Tuning a minibinder against a DUF190 domain-containing protein

The target is a DUF190 domain-containing protein, or possibly one domain of it: MKGTLIAFTVPTGKDRVRASAFAKAFYGQETSSHHGKYRYRRHGLMDDIPYNKLIRGVIIIQTDDVKQVTEFLEQHSAEYHVRVVELTETDREVMRLPVE

The starting design is a minibinder of 87 residues: SALGRAREALRMVAGIQRDLEQMYSQGKISRRILDFFLSHISKIRSTFERLEANIDDPRLAARLIDEFQDYVTLLLILLEALDNANQ

The predicted pose of the binder on its target:
Amino acid sequence: MKGTLIAFTVPTGKDRVRASAFAKAFYGQETSSHHGKYRYRRHGLMDDIPYNKLIRGVIIIQTDDVKQVTEFLEQHSAEYHVRVVELTETDREVMRLPVE
Amino acid sequence: SALGRAREALRMVAGIQRDLEQMYSQGKISRRILDFFLSHISKIRSTFERLEANIDDPRLAARLIDEFQDYVTLLLILLEALDNANQ
């Protein structure tokens, strides 16, 4: 099974506030209070997209989702590179893809 | 959906409001603290009403979703700070 690897920069260079805002918009953010009684997830783009995060700035996604992700990266002035890759069993498990 | 997730968050916010009102009735927080939180909760509800009314305007809906999420996140941060101050 094929997928797409995206390697991207965290945008904004030395601006930690903008880098944090990007991470929240991309990956989402979870907040909890009252010893976990109240939990809230700020919804990020990748909450709607099956992905496997390999390391900072490197993810694997389904090829059909590439345009949506790269458009988001472009909107945030992030540089990126894409490569077609073979999905490992671990990738498919993390991404919760159907077994074929 | 964004509206579905926002409605879920509003149910949680209602629970938070009930807990705060109970803490006030028990003398655990002041009226000033209760009013501070109720004002913030009112902003969350108002933002949801604006989102619901403008869901078909993509740019405005996106901004209102972002504001709603900011307000709910801040409510939880402030509630945690209150919990820590009461220890």

The site is a stretch of target strands and loops, with the tyrosines Y38 and Y40 flanked by the basic K37 and R42. Binder helix 1 lays A9 against target Y40 and both M12 and I16 against target Y38, while its D19 pairs with target K37. Binder helix 3 sets L76 across the strands and brings D66 and D70 to target R42.

All structures and binding effects here are computed predictions, and none is measured. Each variant mutates the binder and is compared with the reference, the best design so far.

What happens when I16->A, D66->R and L79->M come together? Binder I16 rests on target Y38, D66 forms a salt bridge with target R42, and L79 touches target S33 and Y38.

Result: Computed binding goes down. R66 hardly reaches target R42, M79 leaves target S33, and binder Q69 loses its hydrogen bond to the target H43 backbone. Repulsion between the arginines is plausible, though no mutation is isolated.

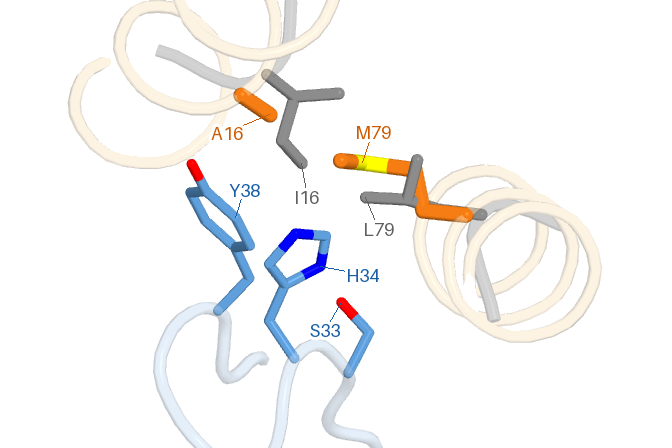
L79->M and I16->A near target S33, H34 and Y38, with old side chains gray, new ones orange and target residues blue. Here and below, any dashes link polar atoms that lie close in one sampled model; the description keeps to bonds found in a majority of the models.

Does L78->F matter, at a helix 3 position with no steady target contact?

Result: The mutation is computed to be favorable, and this variant becomes the reference. F78 makes no lasting contact with the target either, so the contacts do not explain the gain.

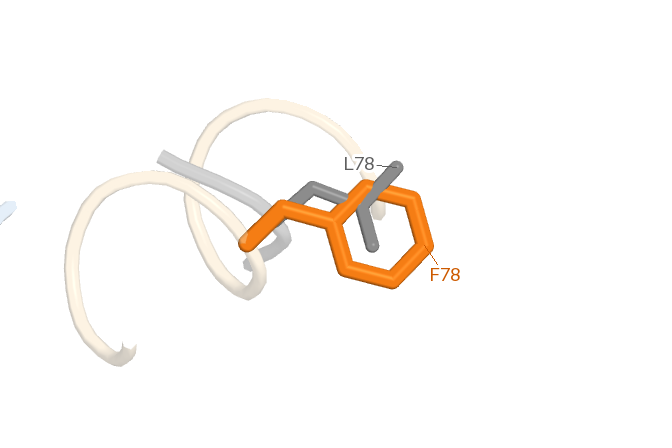
L78->F, with no target residue near enough to draw.

What does A9->Q do where the binder's small alanine lies against target Y40?

Result: It is expected to hurt badly, and the binder can no longer be placed reliably on the target. Glutamine is longer and more polar than alanine, and there may be no room for it beside the ring.

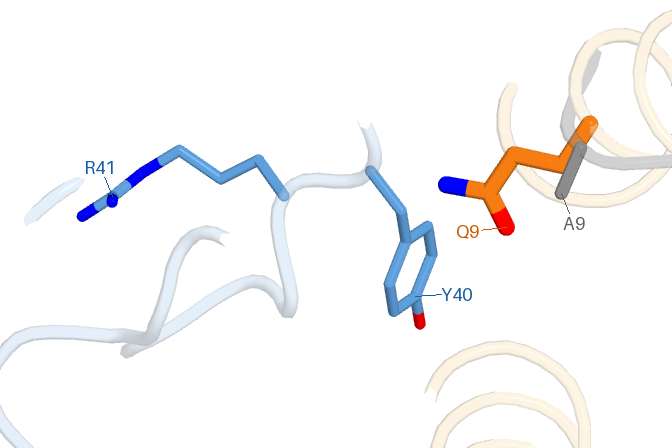
A9->Q beside target Y40 and R41.

How does D83->Y fare, replacing an aspartate late in helix 3 that leans on target H34?

Result: Computed binding is about the same, and the reference stands. Y83 touches target H34 and H35 and hydrogen bonds to the latter, while the binder's G15 backbone loses its bond to target Y38. Gain and loss may cancel.

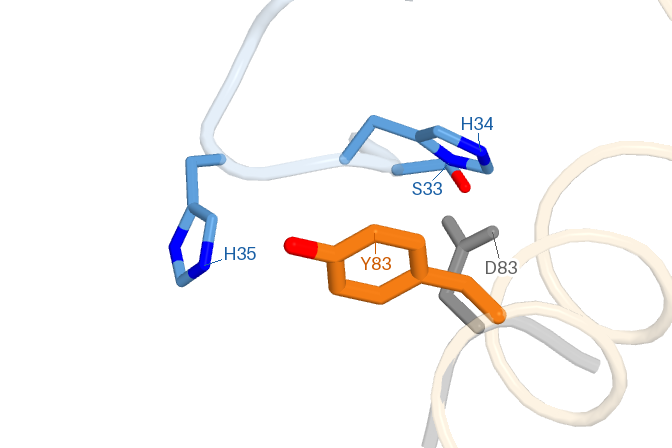
D83->Y with target S33, H34 and H35.

What follows from M12->V, V72->Y and T73->H? Binder M12 lies on target Y38 and R39, V72 meets target Y40, and T73 grazes target Q29, T31 and Y40.

Result: This variant is expected to be a much weaker binder, and its position on the target is uncertain. Shortening one side chain while enlarging two others could spoil the fit over the tyrosines, but the blame cannot be divided.

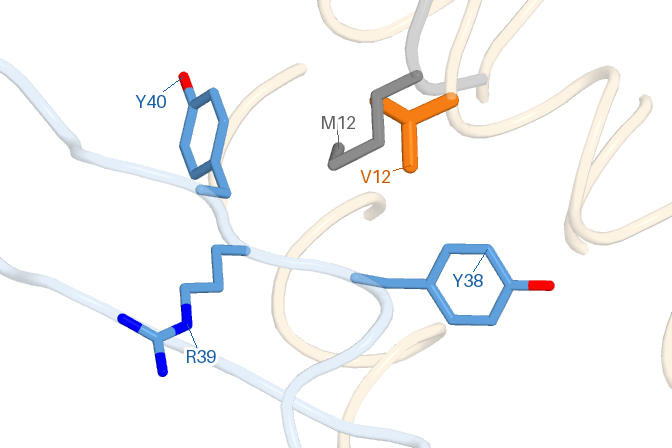
M12->V with target Y38, R39 and Y40.

What if I16->E puts an acid where helix 1 presses an isoleucine against target Y38?

Result: Computed binding goes down sharply, with no dependable bound arrangement. A carboxylate is costly to shield from water, so it is probably a poor replacement for hydrocarbon against this ring.

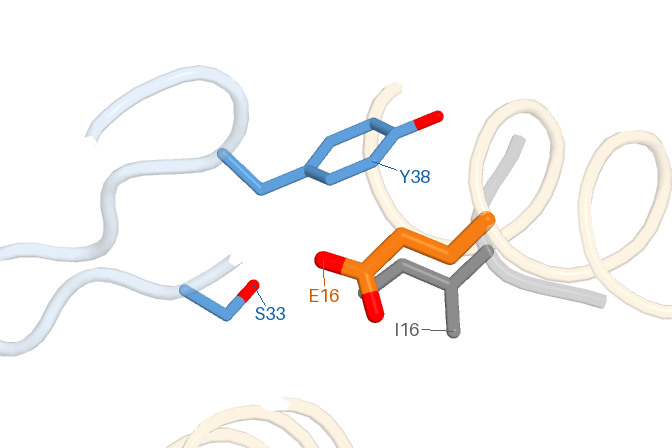
I16->E near target S33 and Y38.

And an acid on helix 3, through Q69->D? The glutamine touches target Y40 and R42 and hydrogen bonds to the target H43 backbone.

Result: The mutation is expected to help, and it joins F78 in the reference. D69 still touches target Y40 and R42, but now hydrogen bonds to Y40 in place of H43. A short carboxylate likely suits a spot between a tyrosine hydroxyl and a positive arginine.

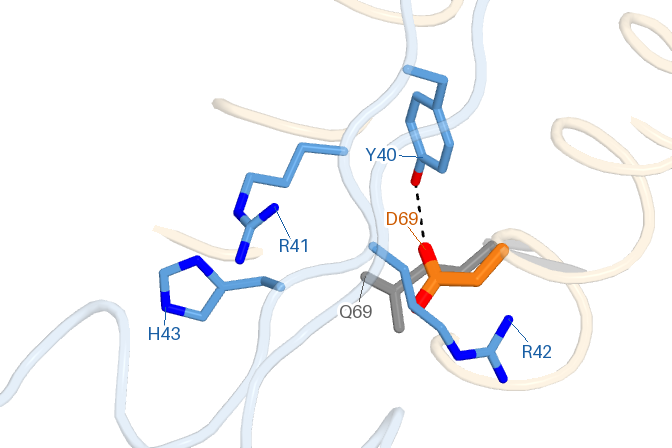
Q69->D among target Y40, R41, R42 and H43.

Where do I16->L, D69->H and E80->R lead? Binder I16 contacts target Y38, D69 bonds to target Y40 and touches target R42, and the E80 backbone bonds to target S33.

Result: The combination is computed to be strongly unfavorable. Those contacts all survive, and binder R80 and D83 add hydrogen bonds to the target backbone at S32 and H34, respectively. The contacts do not account for the drop, though removing two acids near a basic surface might.

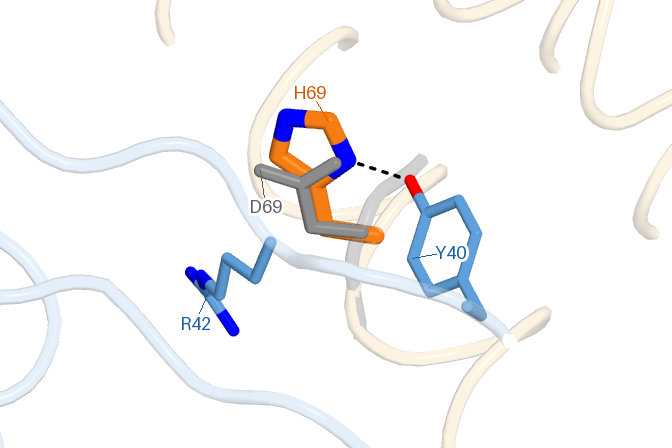
D69->H beside target Y40 and R42.

What does D83->Y do now that the binder carries D69? In this reference, D83 both touches target H34 and hydrogen bonds to it.

Result: Again there is little predicted change, and D83 stays. The tyrosine rests on target H34 without the hydrogen bond, so ring contact may roughly repay the lost polar interaction.

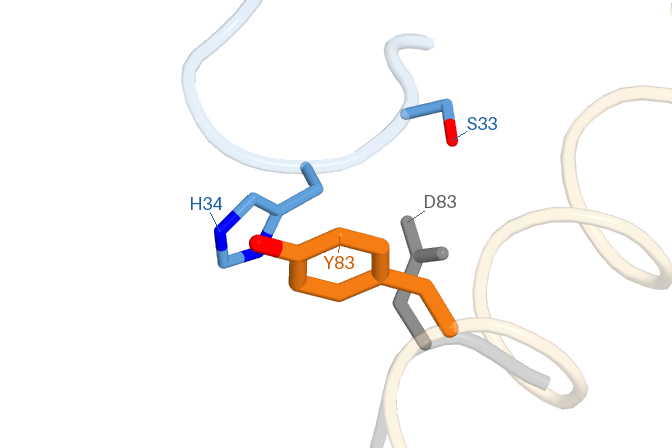
D83->Y near target S33 and H34.

What comes of D56->K, a charge reversal at a binder loop residue with no regular target contact?

Result: The mutation is computed to be about neutral and is not kept. K56 also stays clear of the target, which suggests that charge at this spot matters little.

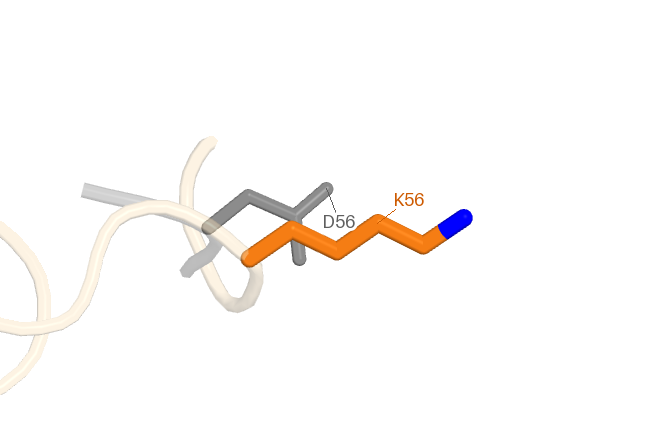
D56->K, with no target residue in drawing range.

How does the binder respond to I16->V, which trims one carbon from a side chain touching target Y38?

Result: Expected binding holds level, and the reference keeps I16. Valine still reaches target Y38. Set beside the glutamate variant, this suggests that nonpolar character matters more here than exact length.

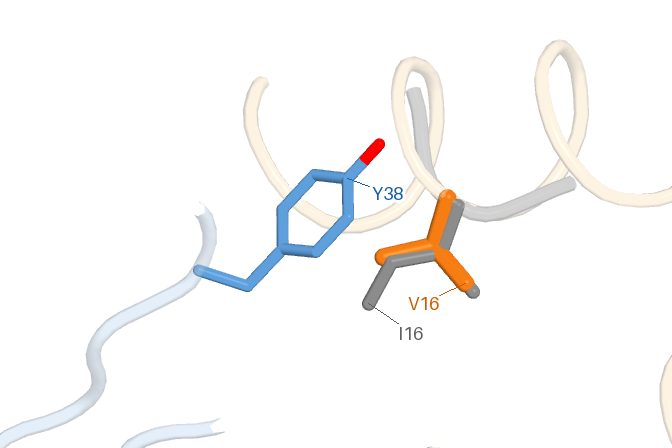
I16->V against target Y38.

What is the effect of R32->K, D66->N and D69->Q? Binder R32, on helix 2, has no steady target partner, D66 pairs with target R42, and D69 bonds to target Y40.

Result: A weaker binder is expected. K32 remains off the interface, N66 holds target R42 by a hydrogen bond in place of the salt bridge, and Q69 moves its bond back to the target H43 backbone. Lost negative charge near the arginine is a likely cause, in line with the earlier gain from Q69->D alone.

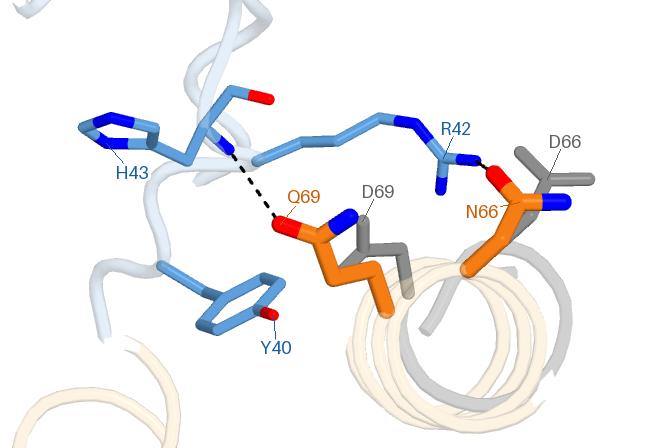
D69->Q and D66->N with target Y40, R42 and H43.

Does F68->Y make a difference, adding a hydroxyl to a helix 3 ring that only brushes target Y40?

Result: Computed binding scarcely moves, so F68 remains. Y68 meets target Y40 just as lightly, and its hydroxyl apparently finds no partner on the target.

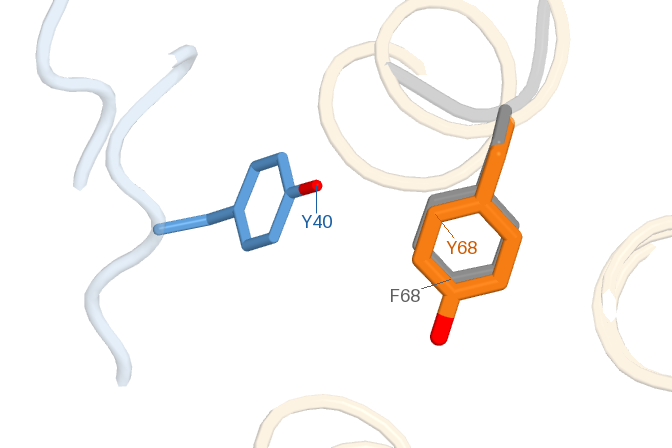
F68->Y near target Y40.

What about D70->L, which puts a nonpolar side chain where helix 3 forms a salt bridge with target R42?

Result: The mutation is computed to be highly unfavorable. L70 makes no steady target contact, and binder D66 loses its own bridge to target R42. The two acids, one helical turn apart, may hold the arginine in position together.

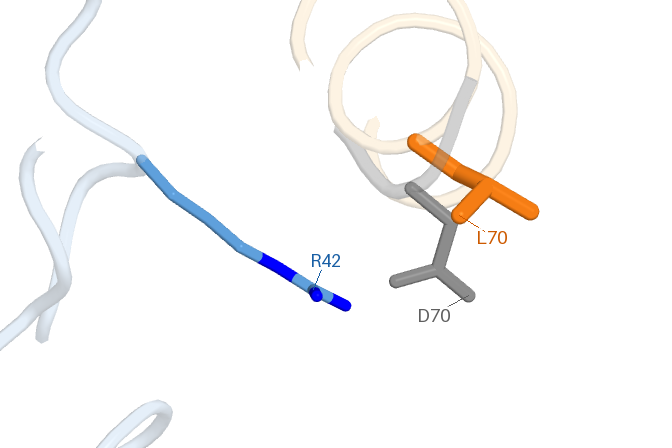
D70->L near target R42.

How does R5->Q play out, early in helix 1, where the arginine lies against target H43?

Result: It is expected to hurt. Q5 has no lasting hold on the target, and binder M12 slips off target R39. The reach of arginine is probably what maintains this edge of the interface.

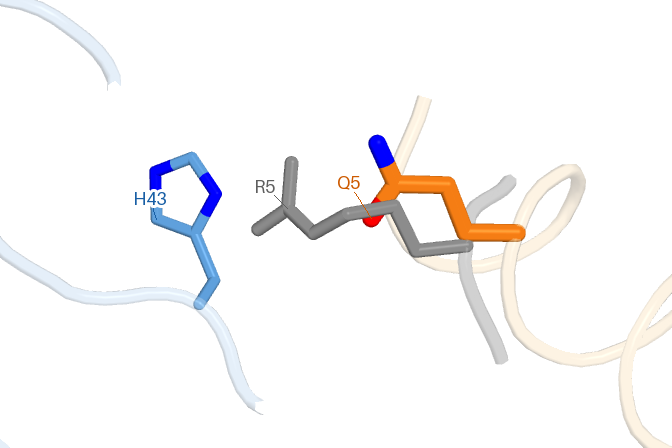
R5->Q near target H43.

What happens with M12->W, a large ring in place of a methionine that spans target Y38, R39 and Y40?

Result: Computed binding goes down. W12 touches the same residues, but the binder's G15 backbone loses its hydrogen bond to target Y38. The rigid ring may nudge helix 1 where flexible methionine adapts.

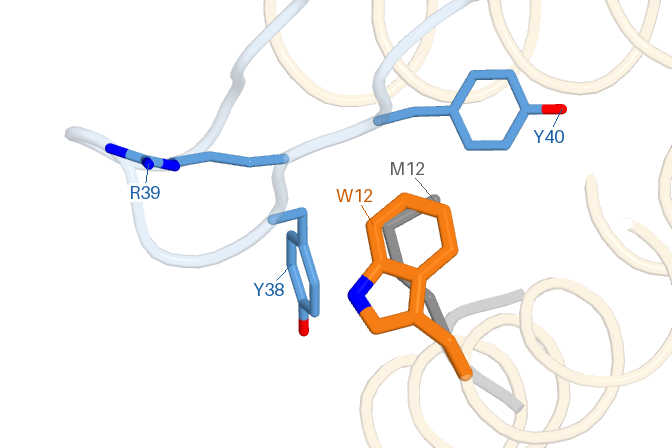
M12->W with target Y38, R39 and Y40.

What do D19->S, D66->L and L76->M do together? Binder D19 pairs with target K37 and bonds to target Y38, and D66 pairs with target R42. Binder L76 covers target T31 to S33 and Y38 to Y40, with a backbone bond to S33.

Result: The variant is expected to be a far weaker binder. Both salt bridges vanish, and M76 keeps only target T31 and Y38. Binder M12, G15 and L79 lose interactions too. Lost charge pairing and looser central packing could each contribute.

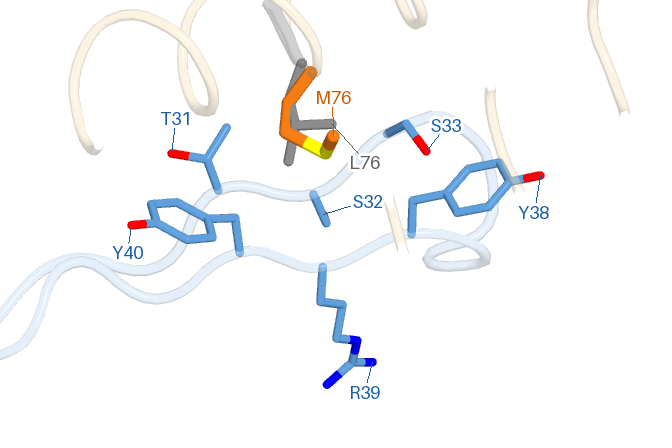
L76->M with target T31, S32, S33, Y38, R39 and Y40.

How do R5->N, D69->E and E80->F compare with the reference? Binder R5 touches target H43, D69 engages target Y40 and R42, and the E80 backbone bonds to target S33.

Result: Together they are expected to hurt greatly. N5 loses target H43, although E69 keeps the bond to target Y40 and adds a salt bridge with target R42. F80 retains the backbone bond, and binder D83 gains one to the target H34 backbone. Losing R5, costly on its own earlier, may contribute, as may losing E80. The effect of E69 alone is unknown.

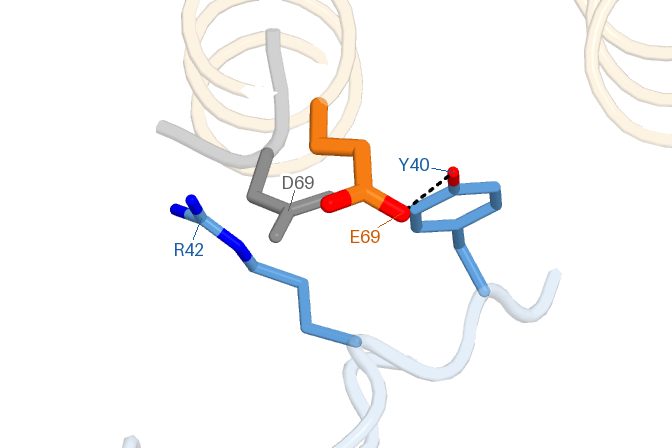
D69->E beside target Y40 and R42.

What comes of D19->E, L74->G and D83->Y? Binder D19 pairs with target K37 and bonds to target Y38, L74 has no steady target contact, and D83 touches and bonds to target H34.

Result: Computed binding goes up, and all three mutations enter the reference. E19 keeps the aspartate's interactions, settles against target Y38 and adds a hydrogen bond to target H34. Y83 lies on target H34 and H35, while G74 stays off the target. Binder F68 and E80 now press on target Y40 and S33, respectively, though the G15 backbone bond is lost. Since D83->Y alone was about neutral twice, the longer reach of E19 is an appealing explanation, but no variant isolates it.

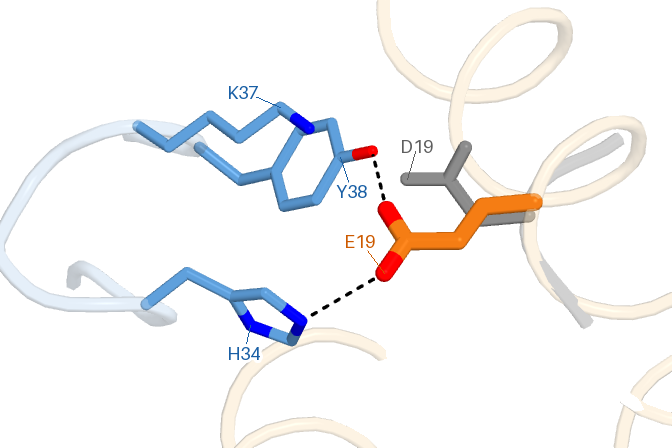
D19->E with target H34, K37 and Y38.

The best design overall carries D19->E, Q69->D, L74->G, L78->F and D83->Y: SALGRAREALRMVAGIQRELEQMYSQGKISRRILDFFLSHISKIRSTFERLEANIDDPRLAARLIDEFDDYVTGLLIFLEALYNANQ

It is expected to be a much stronger binder than the starting design, and its interface is modelled with confidence.

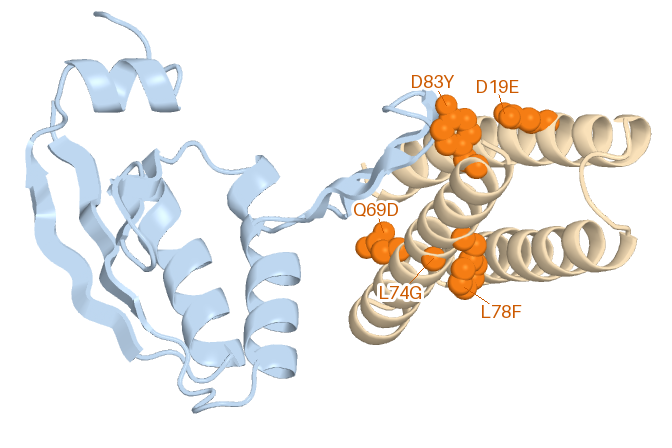
The whole final complex, with the target pale blue, the binder pale orange and side chains that differ from the start as orange spheres.

Against this target, the predictions favor a close-fitting nonpolar center over target Y38 and Y40. On the binder, that means a small A9, a flexible M12, and isoleucine or valine at 16. Binder V72, L76 and L79 complete the patch, although they are changed only in combinations.

Around that center, the predictions favor acids facing the target's basic residues. Binder D66, D69 and D70 gather at target R42, with D69 also bonding to target Y40, and an acid at 19 meets target K37. At the edges, binder R5 reaches target H43, E80 engages target S33, and either aspartate or tyrosine at 83 suits target H34. Binder F78 is favored for reasons the contacts leave open.

The predictions argue against glutamine at binder position 5 or 9, tryptophan at 12, an acid at 16, and removing the acids around target R42. They also warn against judging by new contacts alone, since a variant can gain hydrogen bonds while its computed binding falls.